The site on this bacterial cupin type-2 domain-containing protein posed a problem of mixed chemistry. Nonpolar side chains such as isoleucine, proline and methionine lay among histidines, charged residues and backbone groups, so a binder had to cover greasy surface without stranding polar atoms away from water.

Target sequence: MFIFHKETTLEDLGNGVTRRILAHDGKMMAVEVNFEQGAIGPMHNHPHEQLTYVLSGEFEFTIGEEKHVVRAGDTLYKRPNIMHGCVCLKPGTLLDTFTPVREDFLKA

Starting minibinder, 93 residues: QRLDRFFKQVEKYIKNPKELRKLLEDYADGKLSDEELVEELASMSEETIKGLREFFKKFFGWPIPEIDVDSMSDEDFAEEFVEYFSNYVKMLQ

Modelled complex:
């Protein structure tokens, strides 16, 4: 299966954040999330295991009790139910990969 | 300063945000306990609480759309709001 970026839908989540749901067949899901400078990924948790790869920009991430600045090429691992959030320091894009699929993102 | 983005967004949902802003700033400054903030939020007008539910969905709720704040009692919503706001304040520190 191929997911071509130009055929995906850009969703405006508000407050300087947009999202594209990429691949979500089988047990895995890939999501693109784009942030303006100063935009917030609110602190939250979910049962889904998550990897985040920083495609561009600069972010201050909080994962559990740890806080670090991350940039393009950095990878973050978020175990099930760990609290996490971020502040966008320089405009950029995250690639979020989930298992299982975030079915909650697919519901209208 | 770092709460300015938060209050700029809240103003889109609350007709008279000045009292709410002072309350949330006082909490962020440590002048109120979590329980005191829950009580103050839960006692607000139905119009204000309705606006806060809409704000919550847009600002806090997008990463976890399964949270159904519209079905919560005012007291349960106030507890949920304070949990997310306290974590937001902590993240900004």
């Amino acid at each position: 299966m191929f997911i071509f970026h130009k055929e995906t839908t850009l969703e405006d989540l508000g407050n300087g954040v947009t999202r594209r749901i990429l691949a979500h067949d089988g047990k895995m899901m890939a999501v693109e999330v784009n942030f303006e400078q100063g935009a917030i990924g609110p602190m939250h948790n979910h049962p889904h295991e998550q990897l985040t790869y920083v495609l561009s920009g600069e972010f201050e991430f909080t994962i559990g009790e740890e806080k670090h600045v991350v940039r393009a090429g950095d990878t973050l691992y978020k175990r099930p139910n760990i609290m996490h959030g971020c502040v966008c320091l320089k405009p950029g894009t995250l690639l979020d990969t989930f298992t299982p699929v975030r079915e909650d993102f697919l519901k209208a | 300063q770092r709460l300015d983005r938060f209050f700029k967004q809240v103003e889109k949902y609350i007709k008279n945000p000045k009292e709410l802003r002072k309350l949330l700033e006082d909490y962020a400054d440590g002048k109120l306990s979590d329980e005191e903030l829950v009580e103050e939020l839960a006692s607000m007008s139905e119009e204000t609480i309705k606006g806060l539910r809409e704000f919550f969905k847009k600002f806090f709720g997008w990463p976890i759309p399964e949270i159904d704040v519209d079905s919560m009692s005012d007291e349960d919503f106030a507890e949920e709001f304070v949990e997310y706001f306290s974590n937001y304040v902590k993240m900004l520190q």

All structures and binding effects here were computed, not measured, and may be mistaken. A script chose the swaps and applied each set to the best design so far.

## Trial 1: P63L+Y88N

The binder's loop residue Pro63 touched target Pro42 and His44, and Tyr88 in helix 5 lay against target Ile40. The variant was predicted to gain affinity, and both swaps were kept. Leu63 preserved proline's contacts, including a backbone hydrogen bond to target Arg102. Asn88 met target Pro42 and Met43 and hydrogen-bonded to the latter's backbone, a plausible benefit, though neither swap was tested alone.

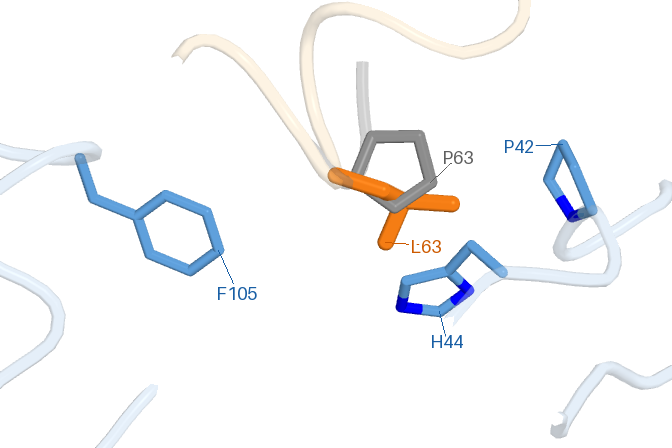
P63L beside target Pro42, His44 and Phe105, with the old side chain gray, the new one orange and target residues blue. Here and below, any dashes link polar atoms that lie close in one sampled model; the text follows the consensus of the predictions, so the two can differ.

## Trial 2: F59R+Y84V

Phe59 in binder helix 4 covered target Ile40 and Pro42, while Tyr84 in helix 5 touched target His44. Against the best design so far, the pair was predicted to leave a far poorer binder. Arg59 reached target Asn15 and traded packing against Ile40 for a bond to its backbone, and Val84 made no lasting contact. Losing aromatic cover probably outweighed the new bond.

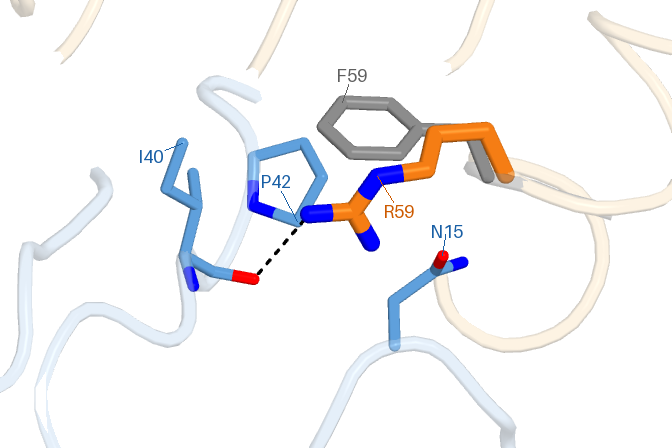
F59R with target Asn15, Ile40 and Pro42.

## Trial 3: R5Y+I64S+N87V+M91L

Binder Arg5, in helix 1, bonded to target Gln37's backbone, and loop residue Ile64 touched target His44. In helix 5, Asn87 met target Met43 and Met83, while Met91 spanned target Met43, Thr62, Gly85 and Cys86. For modelled binding, the set was harmful. Tyr5 found other hydrogen bonds, but Ser64 disengaged, binder Val87 lost target Met83, and Leu91 lost target Thr62 and a backbone bond to Lys67. Thinner packing may have been responsible.

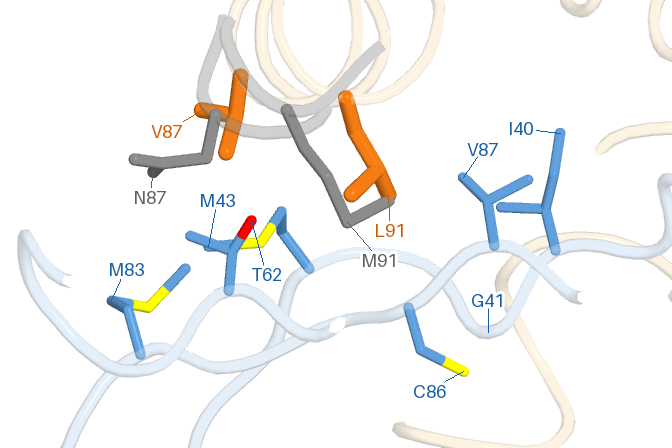
M91L and N87V with target Met43, Thr62, Met83 and Cys86.

## Trial 4: Q9H+M91Q

Gln9 in binder helix 1 rested against target Asn15, and Met91 filled the patch beside target Met43. Carrying these swaps, the binder was expected to be weaker. His9 hydrogen-bonded to target Asn15 and Gln91 to target Cys86's backbone, yet Gln91 kept only Met43 as a packing partner. Polar bonds apparently did not replace methionine's nonpolar reach.

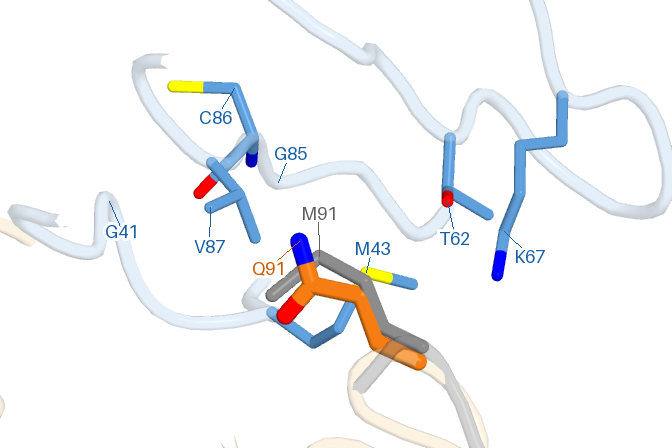
M91Q with target Met43, Thr62, Gly85 and Cys86.

## Trial 5: L63Q+P65V

In the binder's loop, Leu63 lay on target Pro42 and His44, and Pro65 on target Asp104 and Phe105. The variant was predicted to lose much affinity. Gln63 hydrogen-bonded to target His44 but left Pro42, and Val65 only grazed the target. The loop likely suffered from reduced nonpolar contact, the loss of proline's stiffness, or both.

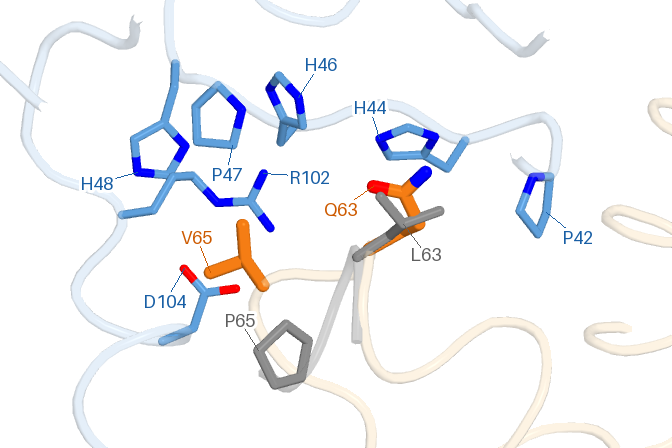
L63Q and P65V with target Pro42, His44, Arg102 and Asp104.

## Trial 6: L63M+N88I

Binder Leu63 and Asn88 both touched target Pro42, with Asn88 also bonded to target Met43's backbone. The swaps were predicted to leave a poorer binder. Met63 kept leucine's contacts and added target Gly41, whereas Ile88 retained only Pro42. An isoleucine side chain cannot hydrogen-bond, which suggested position 88 as the likelier cause.

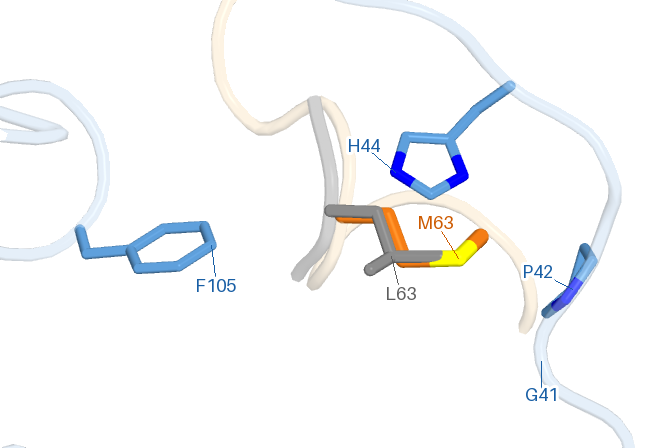
L63M with target Gly41, Pro42 and His44.

## Trial 7: R5K+K12F+Y84A+M91E

In binder helix 1, Arg5 bonded to target Gln37 and Lys12 brushed target Asn15. Tyr84 met target His44, and Met91 occupied its patch. The combination was harmful to predicted binding. Lys5 bonded to target Gly38's backbone, while Phe12 and Ala84 had no stable partners. Glu91 gained a salt bridge to target Lys67 and a hydrogen bond to Thr62, but left Gly85 and Cys86 and sat near target Glu60. Repulsion and lost packing may have outweighed the gains.

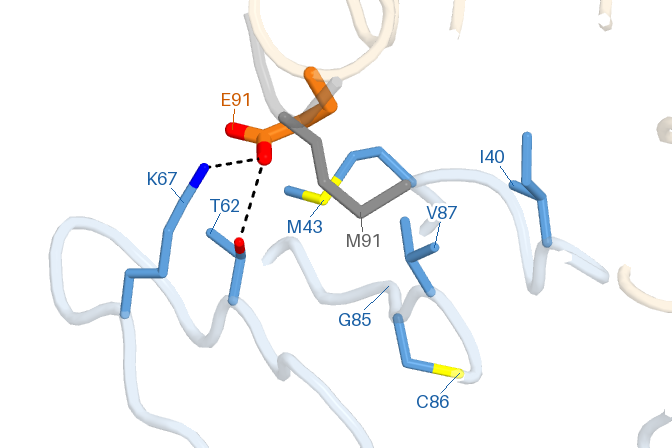
M91E with target Met43, Thr62 and Lys67.

## Trial 8: I14V+E66G

Of these binder loop residues, Ile14 had no regular contact and Glu66 lay against the likewise negative target Asp104. With both swaps, the binder was expected to be about as strong as before, and neither was kept. Val14 and Gly66 stayed clear of the target. Relief from repulsion perhaps balanced the lost contact.

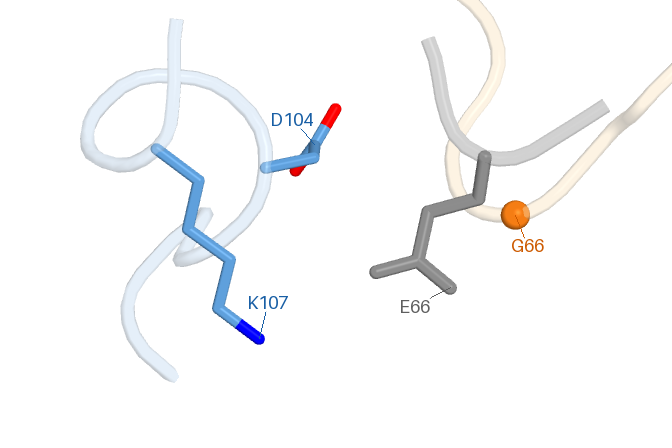
E66G with target Asp104 and Lys107.

## Trial 9: R5V+K90Q

Binder Arg5 touched target Gln37 and Gly38, and Lys90 in helix 5 formed a salt bridge with target Glu65. The variant was predicted to keep roughly the same affinity and was not adopted. Val5 lost contact, and Gln90 merely skimmed target Lys67. The original polar contacts seemed to add little, possibly because water competed for them.

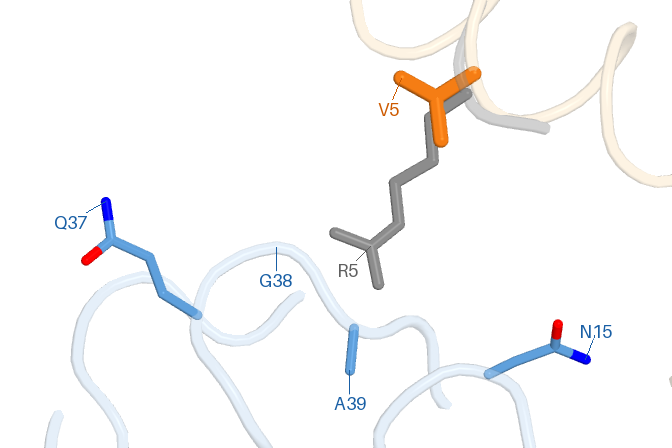
R5V with target Asn15, Gln37 and Gly38.

## Trial 10: P65G+N88Y

Binder Pro65 sat against target Asp104 and Phe105, and Asn88 held target Met43's backbone. The pair was predicted to make a much poorer binder. Tyr88 returned to target Ile40 without that hydrogen bond, and Gly65 scarcely reached the target. Undoing the earlier swap while loosening the loop probably weakened separate anchors at once.

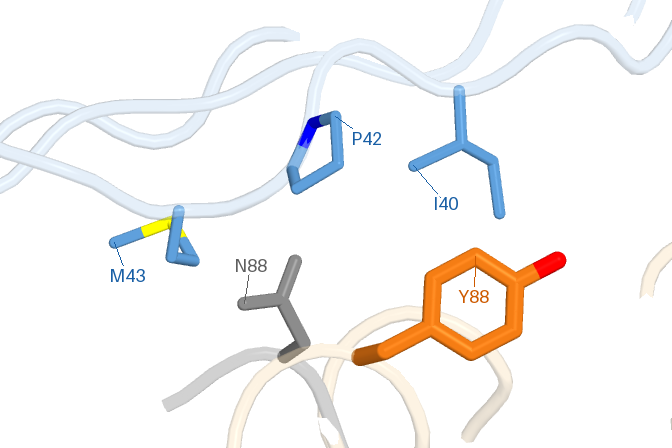
N88Y with target Ile40, Pro42 and Met43.

## Trial 11: Q9N+N87E

Binder Gln9 touched target Asn15, and Asn87 lay against target Met43 and Met83. For computed binding, the swaps were beneficial, and both were carried forward. Asn9 made only faint contact with target Asn15, while Glu87 touched the same methionines. The contacts did not explain the gain.

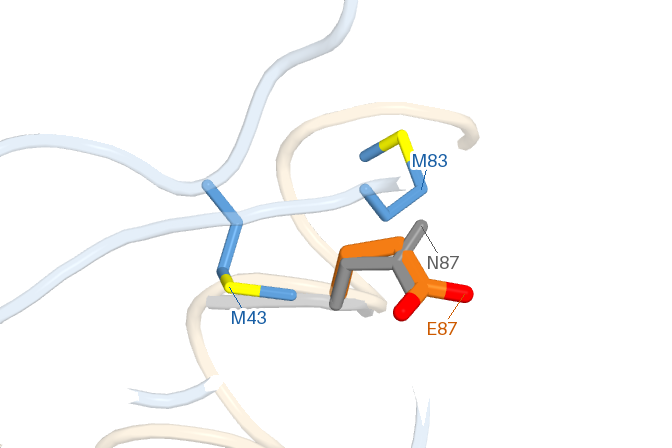
N87E with target Met43 and Met83.

## Trial 12: D34E+F55H+F60Y+E83F

Phe60 in binder helix 4 touched target Pro42. Binder Asp34, Phe55 and Glu83, in helices 3, 4 and 5 respectively, had no persistent contacts. Carrying all four swaps, the binder was expected to be stronger and became the best design so far. Tyr60 stayed on target Pro42, Glu34 and His55 remained off the interface, and binder Phe83 reached target Met83. Aromatic rings pair well with methionine, so that contact may have helped, although its share was not isolated.

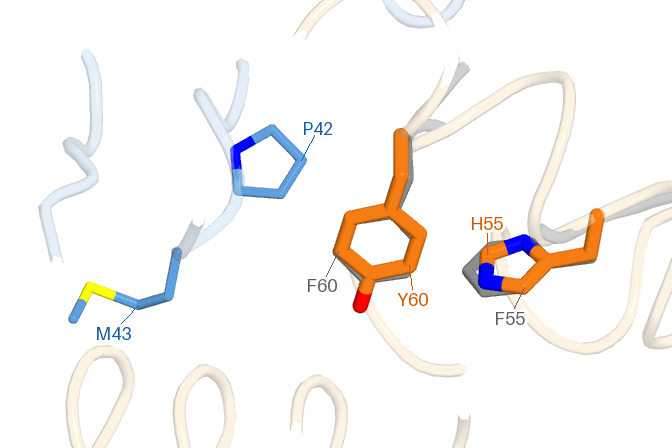
F60Y and F55H with target Pro42 and Met43.

## Trial 13: D76E+Y84Q

In binder helix 5, Asp76 lacked a steady partner, while Tyr84 lay against target His44 and Met83. The variant was predicted to lose affinity. Glu76 added no contact, and Gln84 only brushed target Met43. As with valine and alanine here, the missing ring was a likely cost.

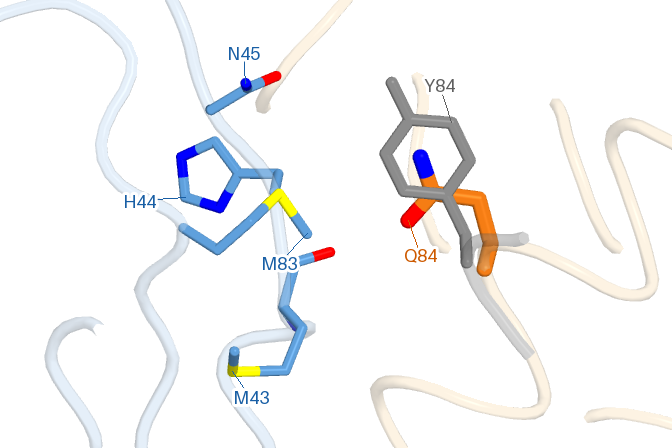
Y84Q with target Met43, His44 and Met83.

## Trial 14: Y60W+M91T

Binder Tyr60 touched target Pro42, and Met91 stretched from target Met43 to Gly85 and Cys86. Against the best design so far, the result was predicted to be a far poorer binder. Trp60 added a hydrogen bond to target Met43's backbone, but Thr91 lost target Gly85 and Cys86, and binder Arg5 lost polar contacts. Threonine was probably too short, though tryptophan's bulk could also have mattered.

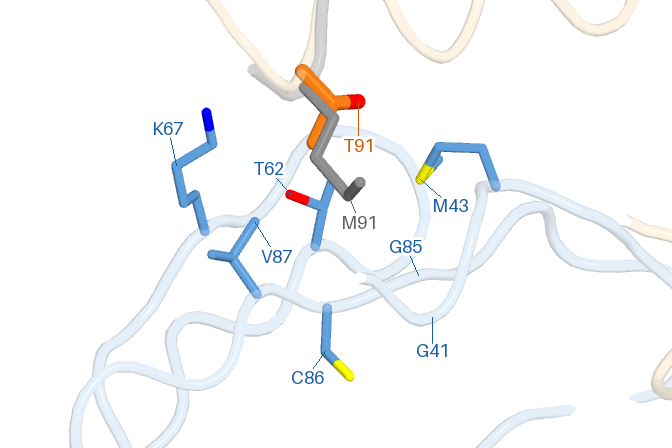
M91T with target Met43, Thr62, Gly85 and Cys86.

## Trial 15: I64N+E80K

The binder's loop residue Ile64 touched target His44, and Glu80 in helix 5 had no lasting contact. For modelled binding, the swaps were essentially inconsequential, and they were dropped. Asn64 kept target His44 and bonded to Asn45's backbone, while Lys80 stayed unengaged. The new bond may only have repaid the cost of stripping water from the amide.

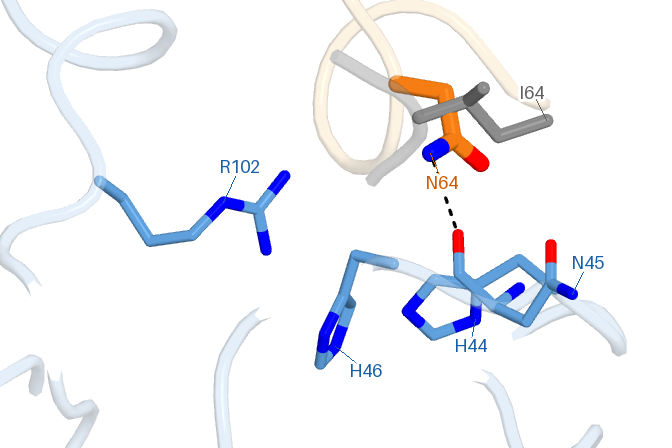
I64N with target His44, Asn45 and His46.

## Trial 16: F83Y+M91P

Binder Phe83 rested on target Met83, and Met91 covered the patch around target Thr62. With these swaps, the binder was expected to be much weaker. Tyr83 lost its contact, and Pro91 gave up target Thr62, Gly85 and Cys86. Proline lacks methionine's reach and may also have distorted helix 5.

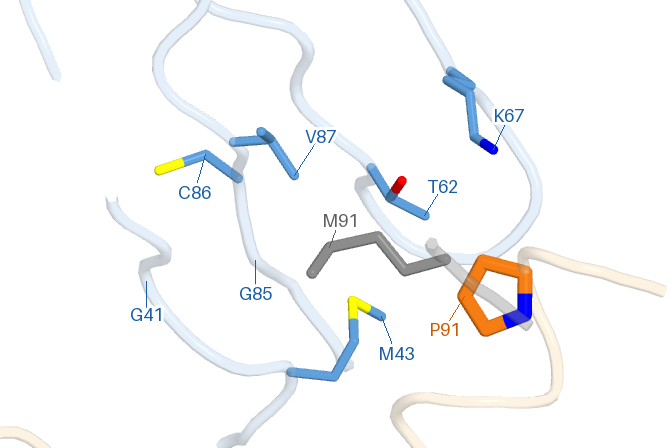
M91P with target Met43, Thr62, Gly85 and Cys86.

## The final design

The overall best came from trial 12 and carried Q9N+D34E+F55H+F60Y+P63L+E83F+N87E+Y88N. It was predicted to bind far better than the start, with a confidently modelled interface.

Final sequence: QRLDRFFKNVEKYIKNPKELRKLLEDYADGKLSEEELVEELASMSEETIKGLREHFKKFYGWLIPEIDVDSMSDEDFAEEFVFYFSENVKMLQ

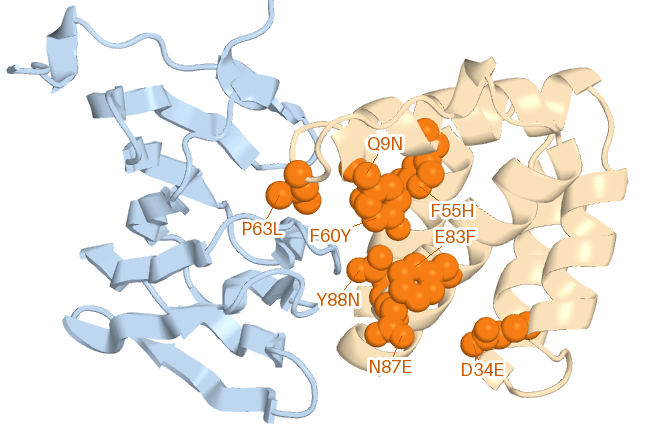
The final complex, with the target pale blue, the binder pale orange and side chains that differ from the start as orange spheres.

Because swaps always came in groups, preferences at single positions remained inferences. The predictions favored nonpolar cover over the target stretch from Ile40 to His44, supplied by aromatic rings at binder positions 59, 60 and 84 and leucine at 63. They also favored asparagine at 88 to bond with target Met43's backbone, and long, flexible methionine at 91 to reach target Thr62, Gly85 and Cys86. Binder Phe83 and Glu87 met target Met83, Pro65 likely steadied the loop, and Trp62, never swapped, covered target Leu13, Val17 and Val33.

Binder positions 5, 64, 66 and 90 tolerated at least one alternative. The predictions disfavored every set that replaced binder Phe59, Pro65, Tyr84, Asn88 or Met91, and they generally argued against buying a new hydrogen bond or salt bridge at the expense of nonpolar packing.